# Designing a minibinder against HypA

The target is the hydrogenase maturation factor HypA from Streptomycetaceae.

Target sequence: MHELSIALSVVEAVEEFAAGYPGERVEEVRLRVGALAGVEAEALDFSFAVVCEGTALAGARLAIEHVPAVVRCRPCEREFAVRPPLDLRCPACGGGSVECASGRELEIAAVVLGTAEGADEREVAGDVPSP

Starting binder: RNAKLRKRLLKVLKKAILKFLKDNSEAQEEFEEMWEKFEKDIEANAEDVIDFLRSIFKKDGDKVKYEAFLDFFRYLLAP

Predicted complex (target, then binder):
């Protein structure tokens, strides 16, 4: 499990981004996390709260958008959604030779920055480095 | 890994554990003695800290927090 390393990378990236907005504080960080990213949302949420202590992000909330897993059947060249708990069999041919089309996302989608008067959501581009 | 990151992780982890112990001064004192040894020799003293955490989080029933802290120690013990 790499949730602590991910949380550290997220905080570092958000701190760098927020440096461009002096006088504002981070109120929320929004992540896109794919079903195939190997990340437990509860552990990431806890690790994020721990890592934020003593930083400019102290008290910030983590909002996780879950991205469903979609794979492509190699023989059929068709995409299909992976059904829980992890059914990779192609519904057309029954084969298991697939490649990942989506579901491995680990990226910062947005950062909500606030002042005394209100909060603005600002989009952030880029993937979170993972181990 | 990164020595700067390891130093930061040590500070953050100590602070987070003390926060969970804020209402138990005996546990805080035991933890601080244990942590001092751990910082001097991470590999030799990691198991004592892990066992201490297991006792804390087993009582609370919060497996998620315990497993998150184990990942922290796994990261710190990696070459």
């Amino acid at each position: 499990m790499h949730e602590l390393s991910i949380a550290l990378s997220v905080v570092e990236a958000v701190e760098e981004f927020a440096a461009g907005y002096p006088g504002e504080r981070v109120e929320e960080v929004r992540l896109r996390v794919g079903a195939l990213a190997g990340v437990e949302a509860e552990a990431l949420d806890f690790s994020f709260a721990v890592v934020c202590e003593g930083t400019a992000l102290a008290g910030a909330r983590l909002a996780i958008e879950h991205v469903p897993a979609v794979v492509r059947c190699r023989p059929c060249e068709r995409e299909f959604a992976v059904r829980p708990p992890l059914d990779l069999r192609c519904p057309a041919c029954g084969g298991g030779s697939v490649e990942c089309a989506s579901g491995r996302e680990l990226e910062i989608a947005a950062v909500v920055l606030g002042t005394a008067e209100g909060a603005d959501e600002r989009e952030v581009a880029g993937d979170v480095p993972s181990p | 890994r990164n020595a700067k990151l390891r130093k930061r992780l040590l500070k953050v982890l100590k602070k987070a554990i003390l926060k969970f112990l804020k209402d138990n001064s005996e546990a805080q004192e035991e933890f601080e003695e244990m942590w001092e040894k751990f910082e001097k020799d991470i590999e030799a003293n990691a198991e004592d800290v892990i066992d201490f955490l297991r006792s804390i989080f087993k009582k609370d029933g919060d497996k998620v927090k315990y497993e998150a802290f184990l990942d922290f120690f796994r990261y710190l013990l990696a070459p």

All structures here are computer models, and every effect on binding is predicted from them rather than measured.

## Leu9→Phe + Phe72→Arg

What happens when one binder helix gains a ring and another trades its ring for a charge? Predicted affinity falls. Both the starting design and this variant lack a reliable placement on the target, so contacts cannot explain the drop.

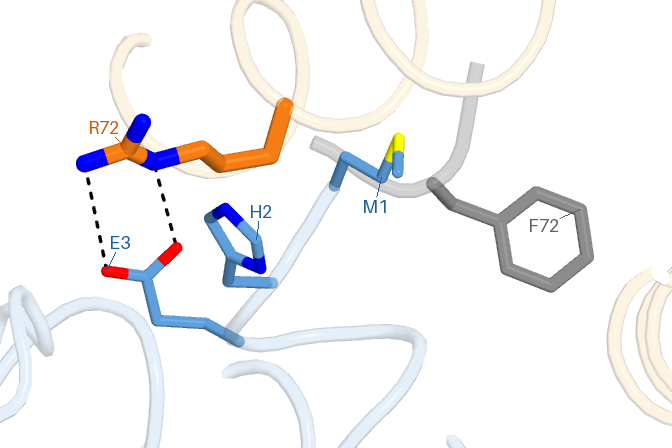
Phe72→Arg with target Met1, His2 and Glu3, the old binder overlaid on the new pose, with the old side chain gray, the new one orange and target residues blue. Each close-up shows one of several predicted models, with close polar atoms joined by dashes; the text counts only contacts that most of the models share.

## Arg8→Tyr

Does an aromatic side chain suit this spot in helix 1? The swap is predicted to be harmless, but brings no gain. With the binding pose still uncertain, it says little about position 8.

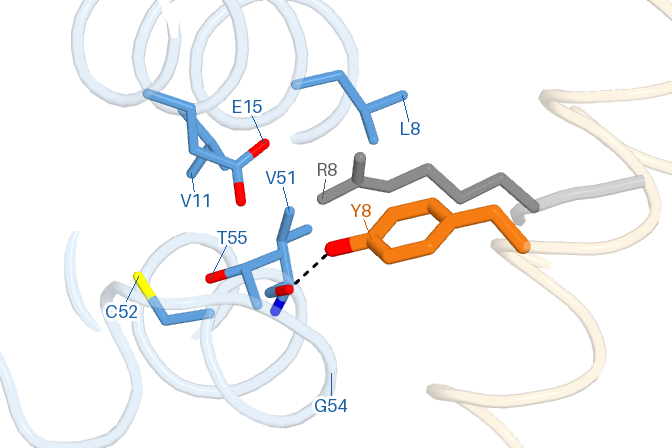
Arg8→Tyr with target residues including Leu8, Val51 and Gly54.

## Lys19→Glu + Phe20→Pro + Asp71→Ile

How do these swaps in helices 1 and 4 fare? They are predicted to diminish binding. Proline can disrupt a helix, but without a trustworthy pose or separate tests, the cause remains open.

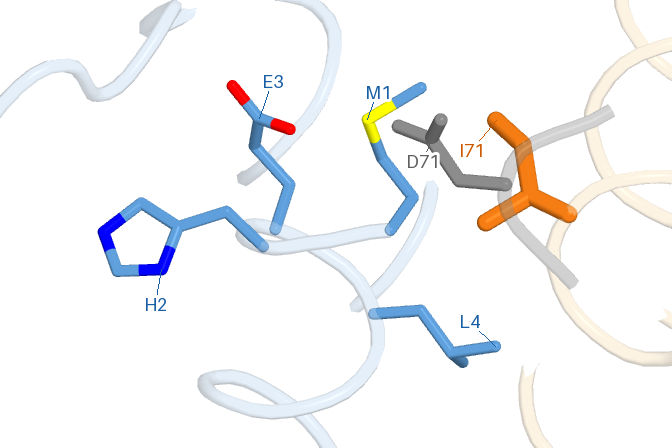
Asp71→Ile with target Met1, His2, Glu3 and Leu4.

## Leu5→Phe + Phe72→Leu

What if leucine and phenylalanine trade places between helices 1 and 4? Predicted affinity decreases. Again no dependable pose emerges to show why, and the starting design remains the running best.

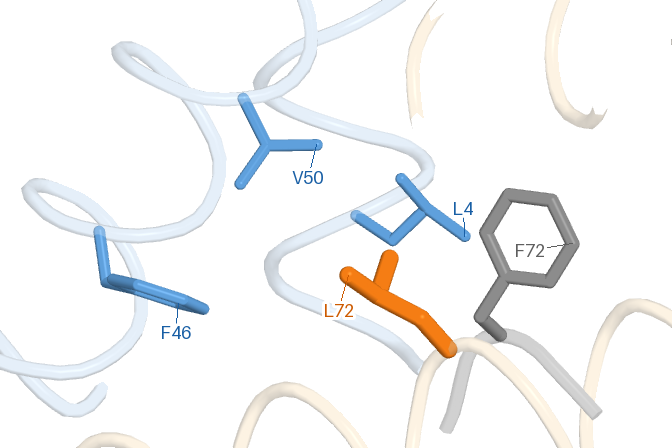
Phe72→Leu with target Leu4, Phe46 and Val50.

## Val12→Gly

What does removing a side chain from helix 1 do? Predicted affinity rises sharply, and this becomes the running best. The binder now takes a credible pose, with Gly12 just grazing target Val50 and Glu53. Nearby, binder Arg8 hydrogen-bonds to the backbone of target Val51 and Glu53. Glycine usually costs a helix stability, but here it probably lets the two proteins draw close.

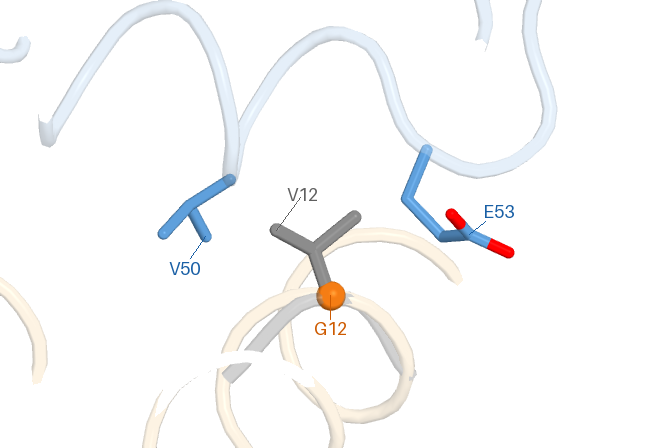
Val12→Gly with target Val50 and Glu53, the old binder overlaid on the new pose.

## Gly12→Thr

How does a small polar side chain fare at the same position? The swap is predicted to be harmful. Thr12 rests against target Glu53, and binder Lys19 gains a salt bridge to that residue, but binder Arg8 loses its backbone hydrogen bonds. Threonine is branched like the original valine and may hold the helix too far out.

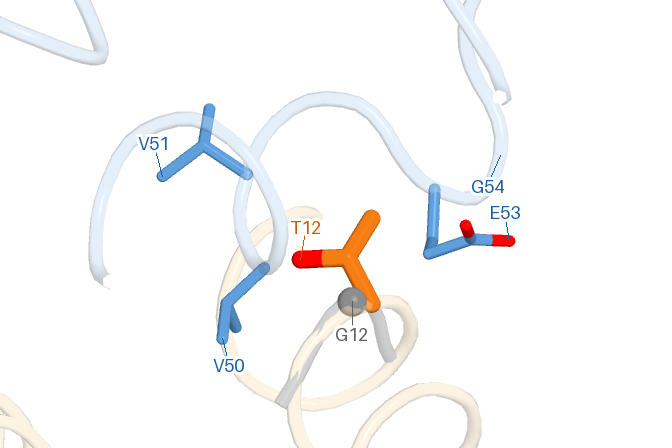
Gly12→Thr with target Val50, Val51, Glu53 and Gly54, the old binder overlaid on the new pose.

## Arg8→Trp + Ala68→Met + Asp71→Gln

What comes of larger side chains in helices 1 and 4? Predicted affinity falls steeply, and the pose becomes uncertain. Previously, binder Arg8 gripped the target backbone, Ala68 lay against target Phe46, and Asp71 met target Met1. Tryptophan cannot reproduce arginine's array of hydrogen-bond donors, though any of the swaps could contribute.

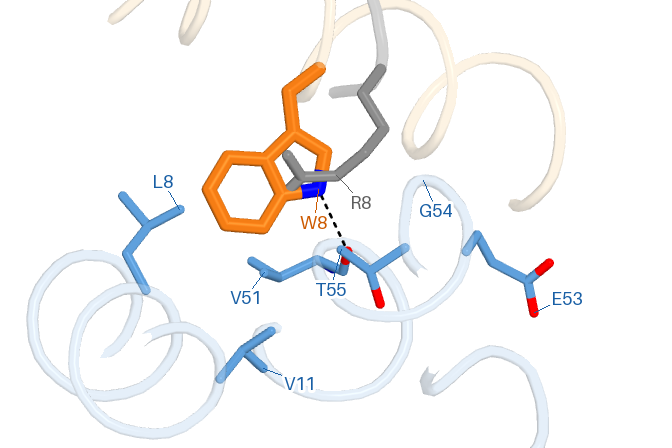
Arg8→Trp with target residues including Val51, Glu53, Gly54 and Thr55.

## Arg8→Ala

What if position 8 alone is trimmed? This is predicted to diminish binding. Ala8 still touches target Gly54, but the hydrogen bonds to the target's Val51 and Glu53 backbone are gone. Salt bridges from binder Lys15 to target Glu53 and from binder Lys65 to target Glu42 also disappear, suggesting that arginine steadies the wider interface.

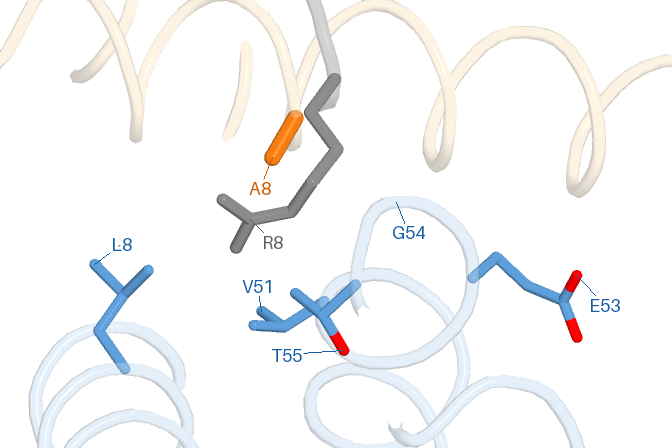
Arg8→Ala with target Leu8, Val51, Glu53, Gly54 and Thr55.

## Val64→Ile + Phe69→Leu

How does reshaping two hydrophobic residues in helix 4 turn out? The pair is predicted to be helpful and joins the running best. Ile64 keeps valine's contacts with target Glu40, Glu42 and Ala43, while Leu69 takes over against target Phe46. Binder Leu13 now reaches target Val50, and binder Lys65 reaches target Phe46. A snugger overall fit is plausible, though neither swap can be credited alone.

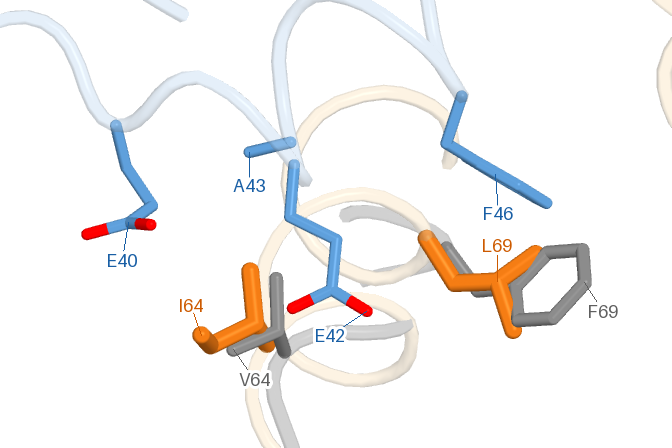
Val64→Ile + Phe69→Leu with target Glu40, Glu42, Ala43 and Phe46.

## Arg74→Glu

Does reversing a charge late in helix 4 matter? Predicted affinity holds about steady, so the swap is not kept. Arginine only brushes target Met1, and glutamate sits more firmly against it. This position seems to tolerate either charge.

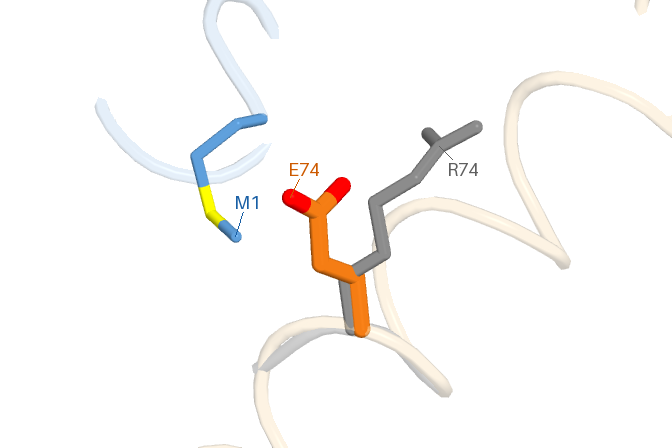
Arg74→Glu with target Met1.

## Lys11→Arg + Asp60→Ala + Asp62→Glu

What follows from swaps in helix 1, helix 3 and a loop? Predicted affinity increases, and all three enter the running best. Arg11 skims target Glu53 as lysine did, position 60 still has no lasting target contact, and Glu62 brings its negative charge near target Glu42, normally a disadvantage. Binder Lys65 gains contact with target Glu42, while binder Ala68 and Tyr75 leave target Phe46 and Met1, respectively. These shifts do not clearly explain the gain.

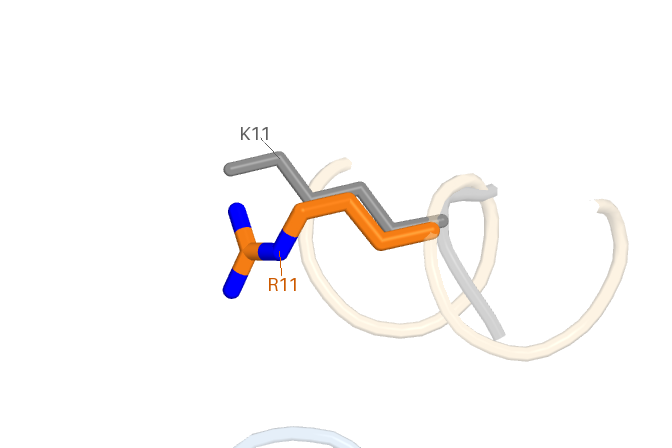
Lys11→Arg, with no target residue near enough to draw.

## Leu5→Met + Ala16→Tyr

What do a flexible side chain and a ring bring to helix 1? Together they are predicted to be harmful. Met5 leans on target Leu8, which leucine hardly reached. Tyr16 extends alanine's contact with target Phe46 to include Ala49 and Val50. Broader contact need not mean a better fit, and the ring may be too bulky here.

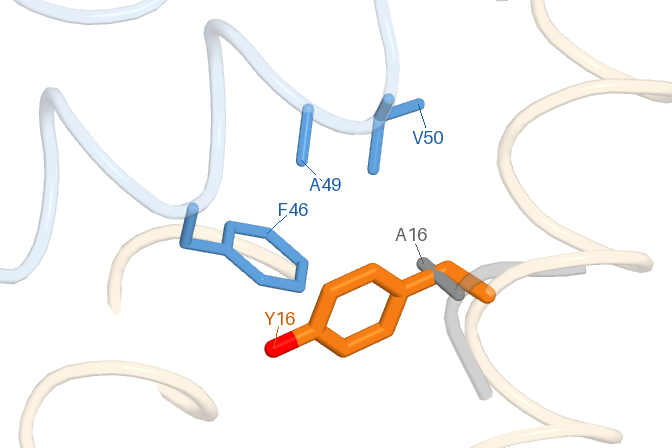
Ala16→Tyr with target Phe46, Ala49 and Val50.

## Gly12→Leu

How does a larger hydrophobic residue fare at position 12? Predicted affinity decreases dramatically. Leu12 presses against target Val51 and Glu53, while binder Arg8 loses its packing along target Glu53, Gly54 and Thr55. Valine, threonine and leucine all trail glycine, which suggests that this spot has very little room.

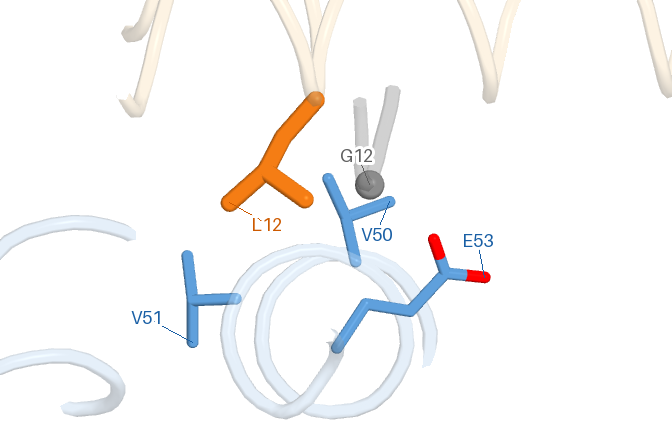
Gly12→Leu with target Val50, Val51 and Glu53.

## Glu29→Lys + Met34→Arg + Glu43→Lys

Does positive charge on helices 2 and 3 make a difference? The set is predicted to be harmless, without benefit, and is left behind. None of these positions makes steady contact with the target before or after. Binder Leu13 picks up target Phe46, with no evident payoff.

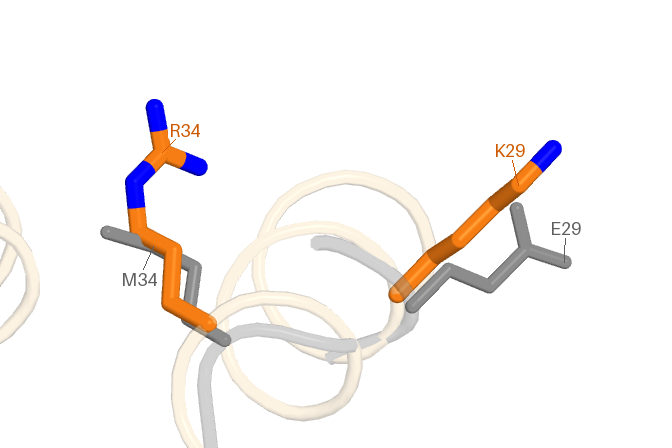
Glu29→Lys + Met34→Arg, with no target residue near enough to draw.

## Arg8→Tyr + Leu9→Tyr

What about neighboring tyrosines in helix 1? They are predicted to diminish binding greatly, and the pose is no longer reliable. The swaps remove both arginine's hydrogen bonds to the target backbone and leucine's hydrophobic contact with target Val51, so their effects cannot be separated. Arg8→Tyr looked neutral earlier, perhaps because there was then no settled interface to lose.

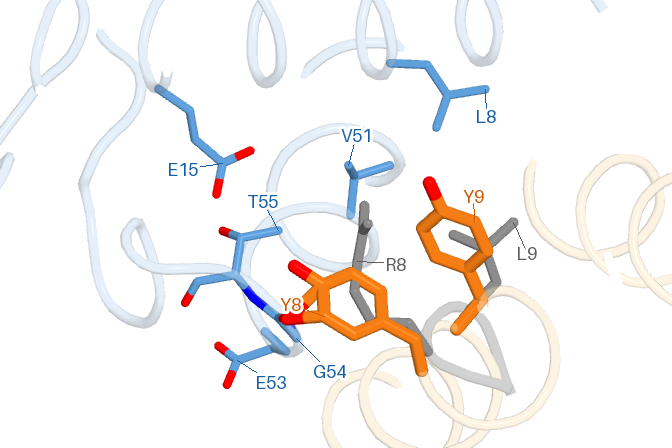
Arg8→Tyr + Leu9→Tyr with target residues including Leu8, Val51, Glu53 and Gly54.

## Leu13→Ser + Ala16→Tyr + Asp71→Met

How does this mix of size and polarity swaps fare? Predicted affinity falls a long way. Small, polar Ser13 scarcely reaches target Val50, where leucine sat firmly, and Tyr16 spreads over target Phe46 and Ala49. Met71 still touches target Met1 and removes a negative charge near target Glu3, but gives up aspartate's hydrogen bond to the Met1 backbone. Binder Phe72 also loses target Val51. Several of these losses probably add up.

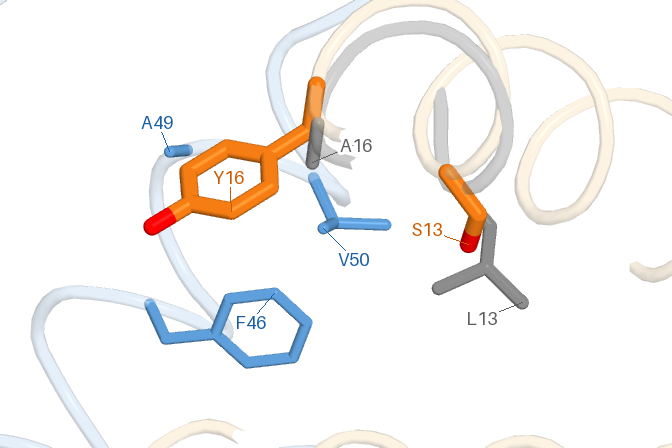
Ala16→Tyr + Leu13→Ser with target Phe46, Ala49 and Val50.

## Ala16→Tyr + Leu69→Tyr

What happens with a new ring on each of helices 1 and 4? The pair is predicted to be harmful. Both positions keep their contact with target Phe46, and Tyr16 adds target Ala49 and Val50. Binder Ile64 shifts from target Glu40 and Glu42 toward Phe46, perhaps because crowding repositions helix 4. Every trial containing Tyr16 has lost ground, although none tests it alone.

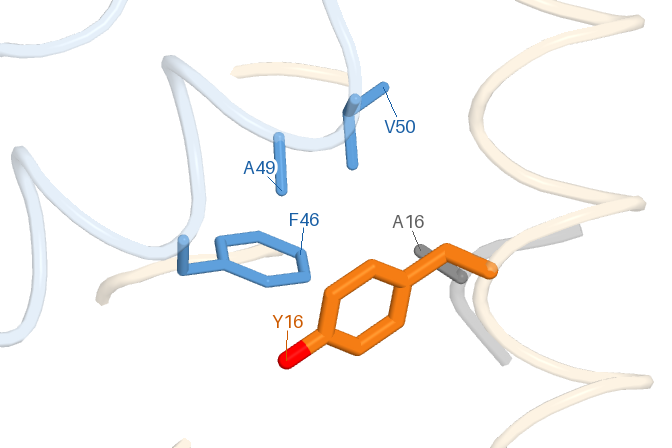
Ala16→Tyr with target Phe46, Ala49 and Val50.

## Lys4→Arg + Lys37→Asp

Do these lysines in helices 1 and 2 matter? Predicted affinity is essentially unchanged, and the running best stands. Neither position engages the target consistently with its old or new side chain, which probably explains the tolerance.

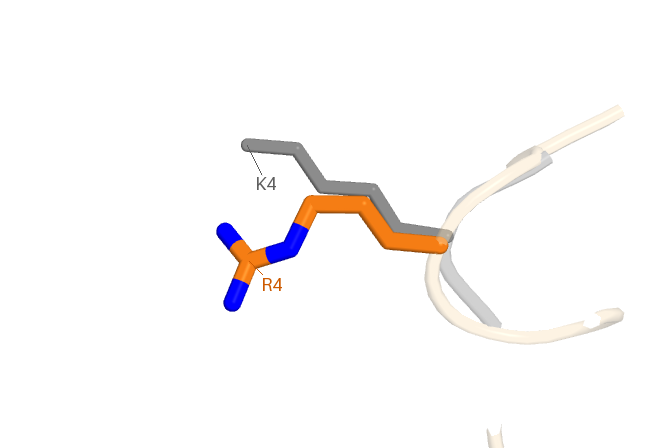
Lys4→Arg, with no target residue near enough to draw.

## Arg8→Lys

How does another positive residue compare at position 8? Predicted affinity decreases. Lys8 only grazes target Glu53 and Gly54, and the hydrogen bonds to the target's Val51 and Glu53 backbone vanish. Charge alone seems insufficient: arginine's broad, flat guanidinium group can donate hydrogen bonds in a geometry that neither lysine nor alanine offers.

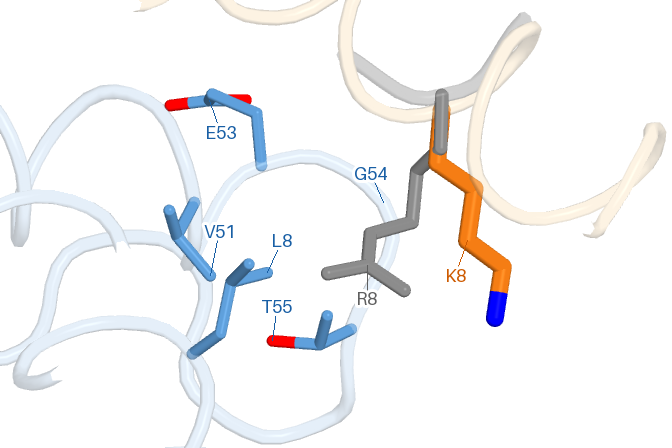
Arg8→Lys with target Leu8, Val51, Glu53, Gly54 and Thr55.

## The overall best design

The best design carries Lys11→Arg + Val12→Gly + Asp60→Ala + Asp62→Glu + Val64→Ile + Phe69→Leu. Its predicted affinity is far above that of the starting design, and its interface is modelled with confidence.

Final binder: RNAKLRKRLLRGLKKAILKFLKDNSEAQEEFEEMWEKFEKDIEANAEDVIDFLRSIFKKAGEKIKYEALLDFFRYLLAP

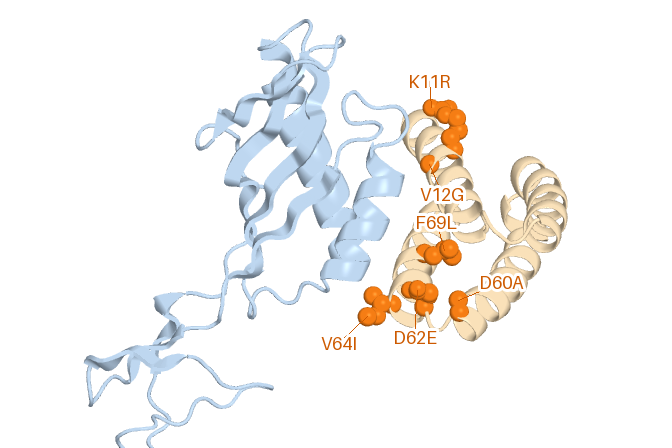
The whole final complex, with the target pale blue, the binder pale orange and the side chains that differ from the start shown as orange spheres.

## What this target wants from a binder

The predictions favor a close approach by binder helix 1. The clearest preferences, each supported by single swaps, are glycine at position 12, opposite target Val50 and Glu53, and arginine at position 8, bonding to the backbone of target Val51 and Glu53. Binder Lys15 adds a salt bridge to target Glu53.

The favored design also covers the target's hydrophobic patch, although these binder positions are not tested individually. Leu9 meets target Val51, Leu13 meets target Val50, and Ala16 and Leu69 meet target Phe46. Binder Phe72 spans target Leu4, Ser47, Val50 and Val51, with binder Tyr75 also against Leu4. At one edge, binder Ile64, Lys65 and Ala68 cover the target's surface from Glu40 to Phe46. At another, binder Asp71 hydrogen-bonds to the backbone of target Met1.

The predictions argue against putting a side chain at binder position 12 or replacing Arg8, even with lysine. More tentatively, they disfavor large rings at positions 9, 16 and 69 and a small polar residue at 13. Charge swaps on helix 2 make little predicted difference. What seems to count is a close fit that preserves the hydrogen bonds to the target's backbone.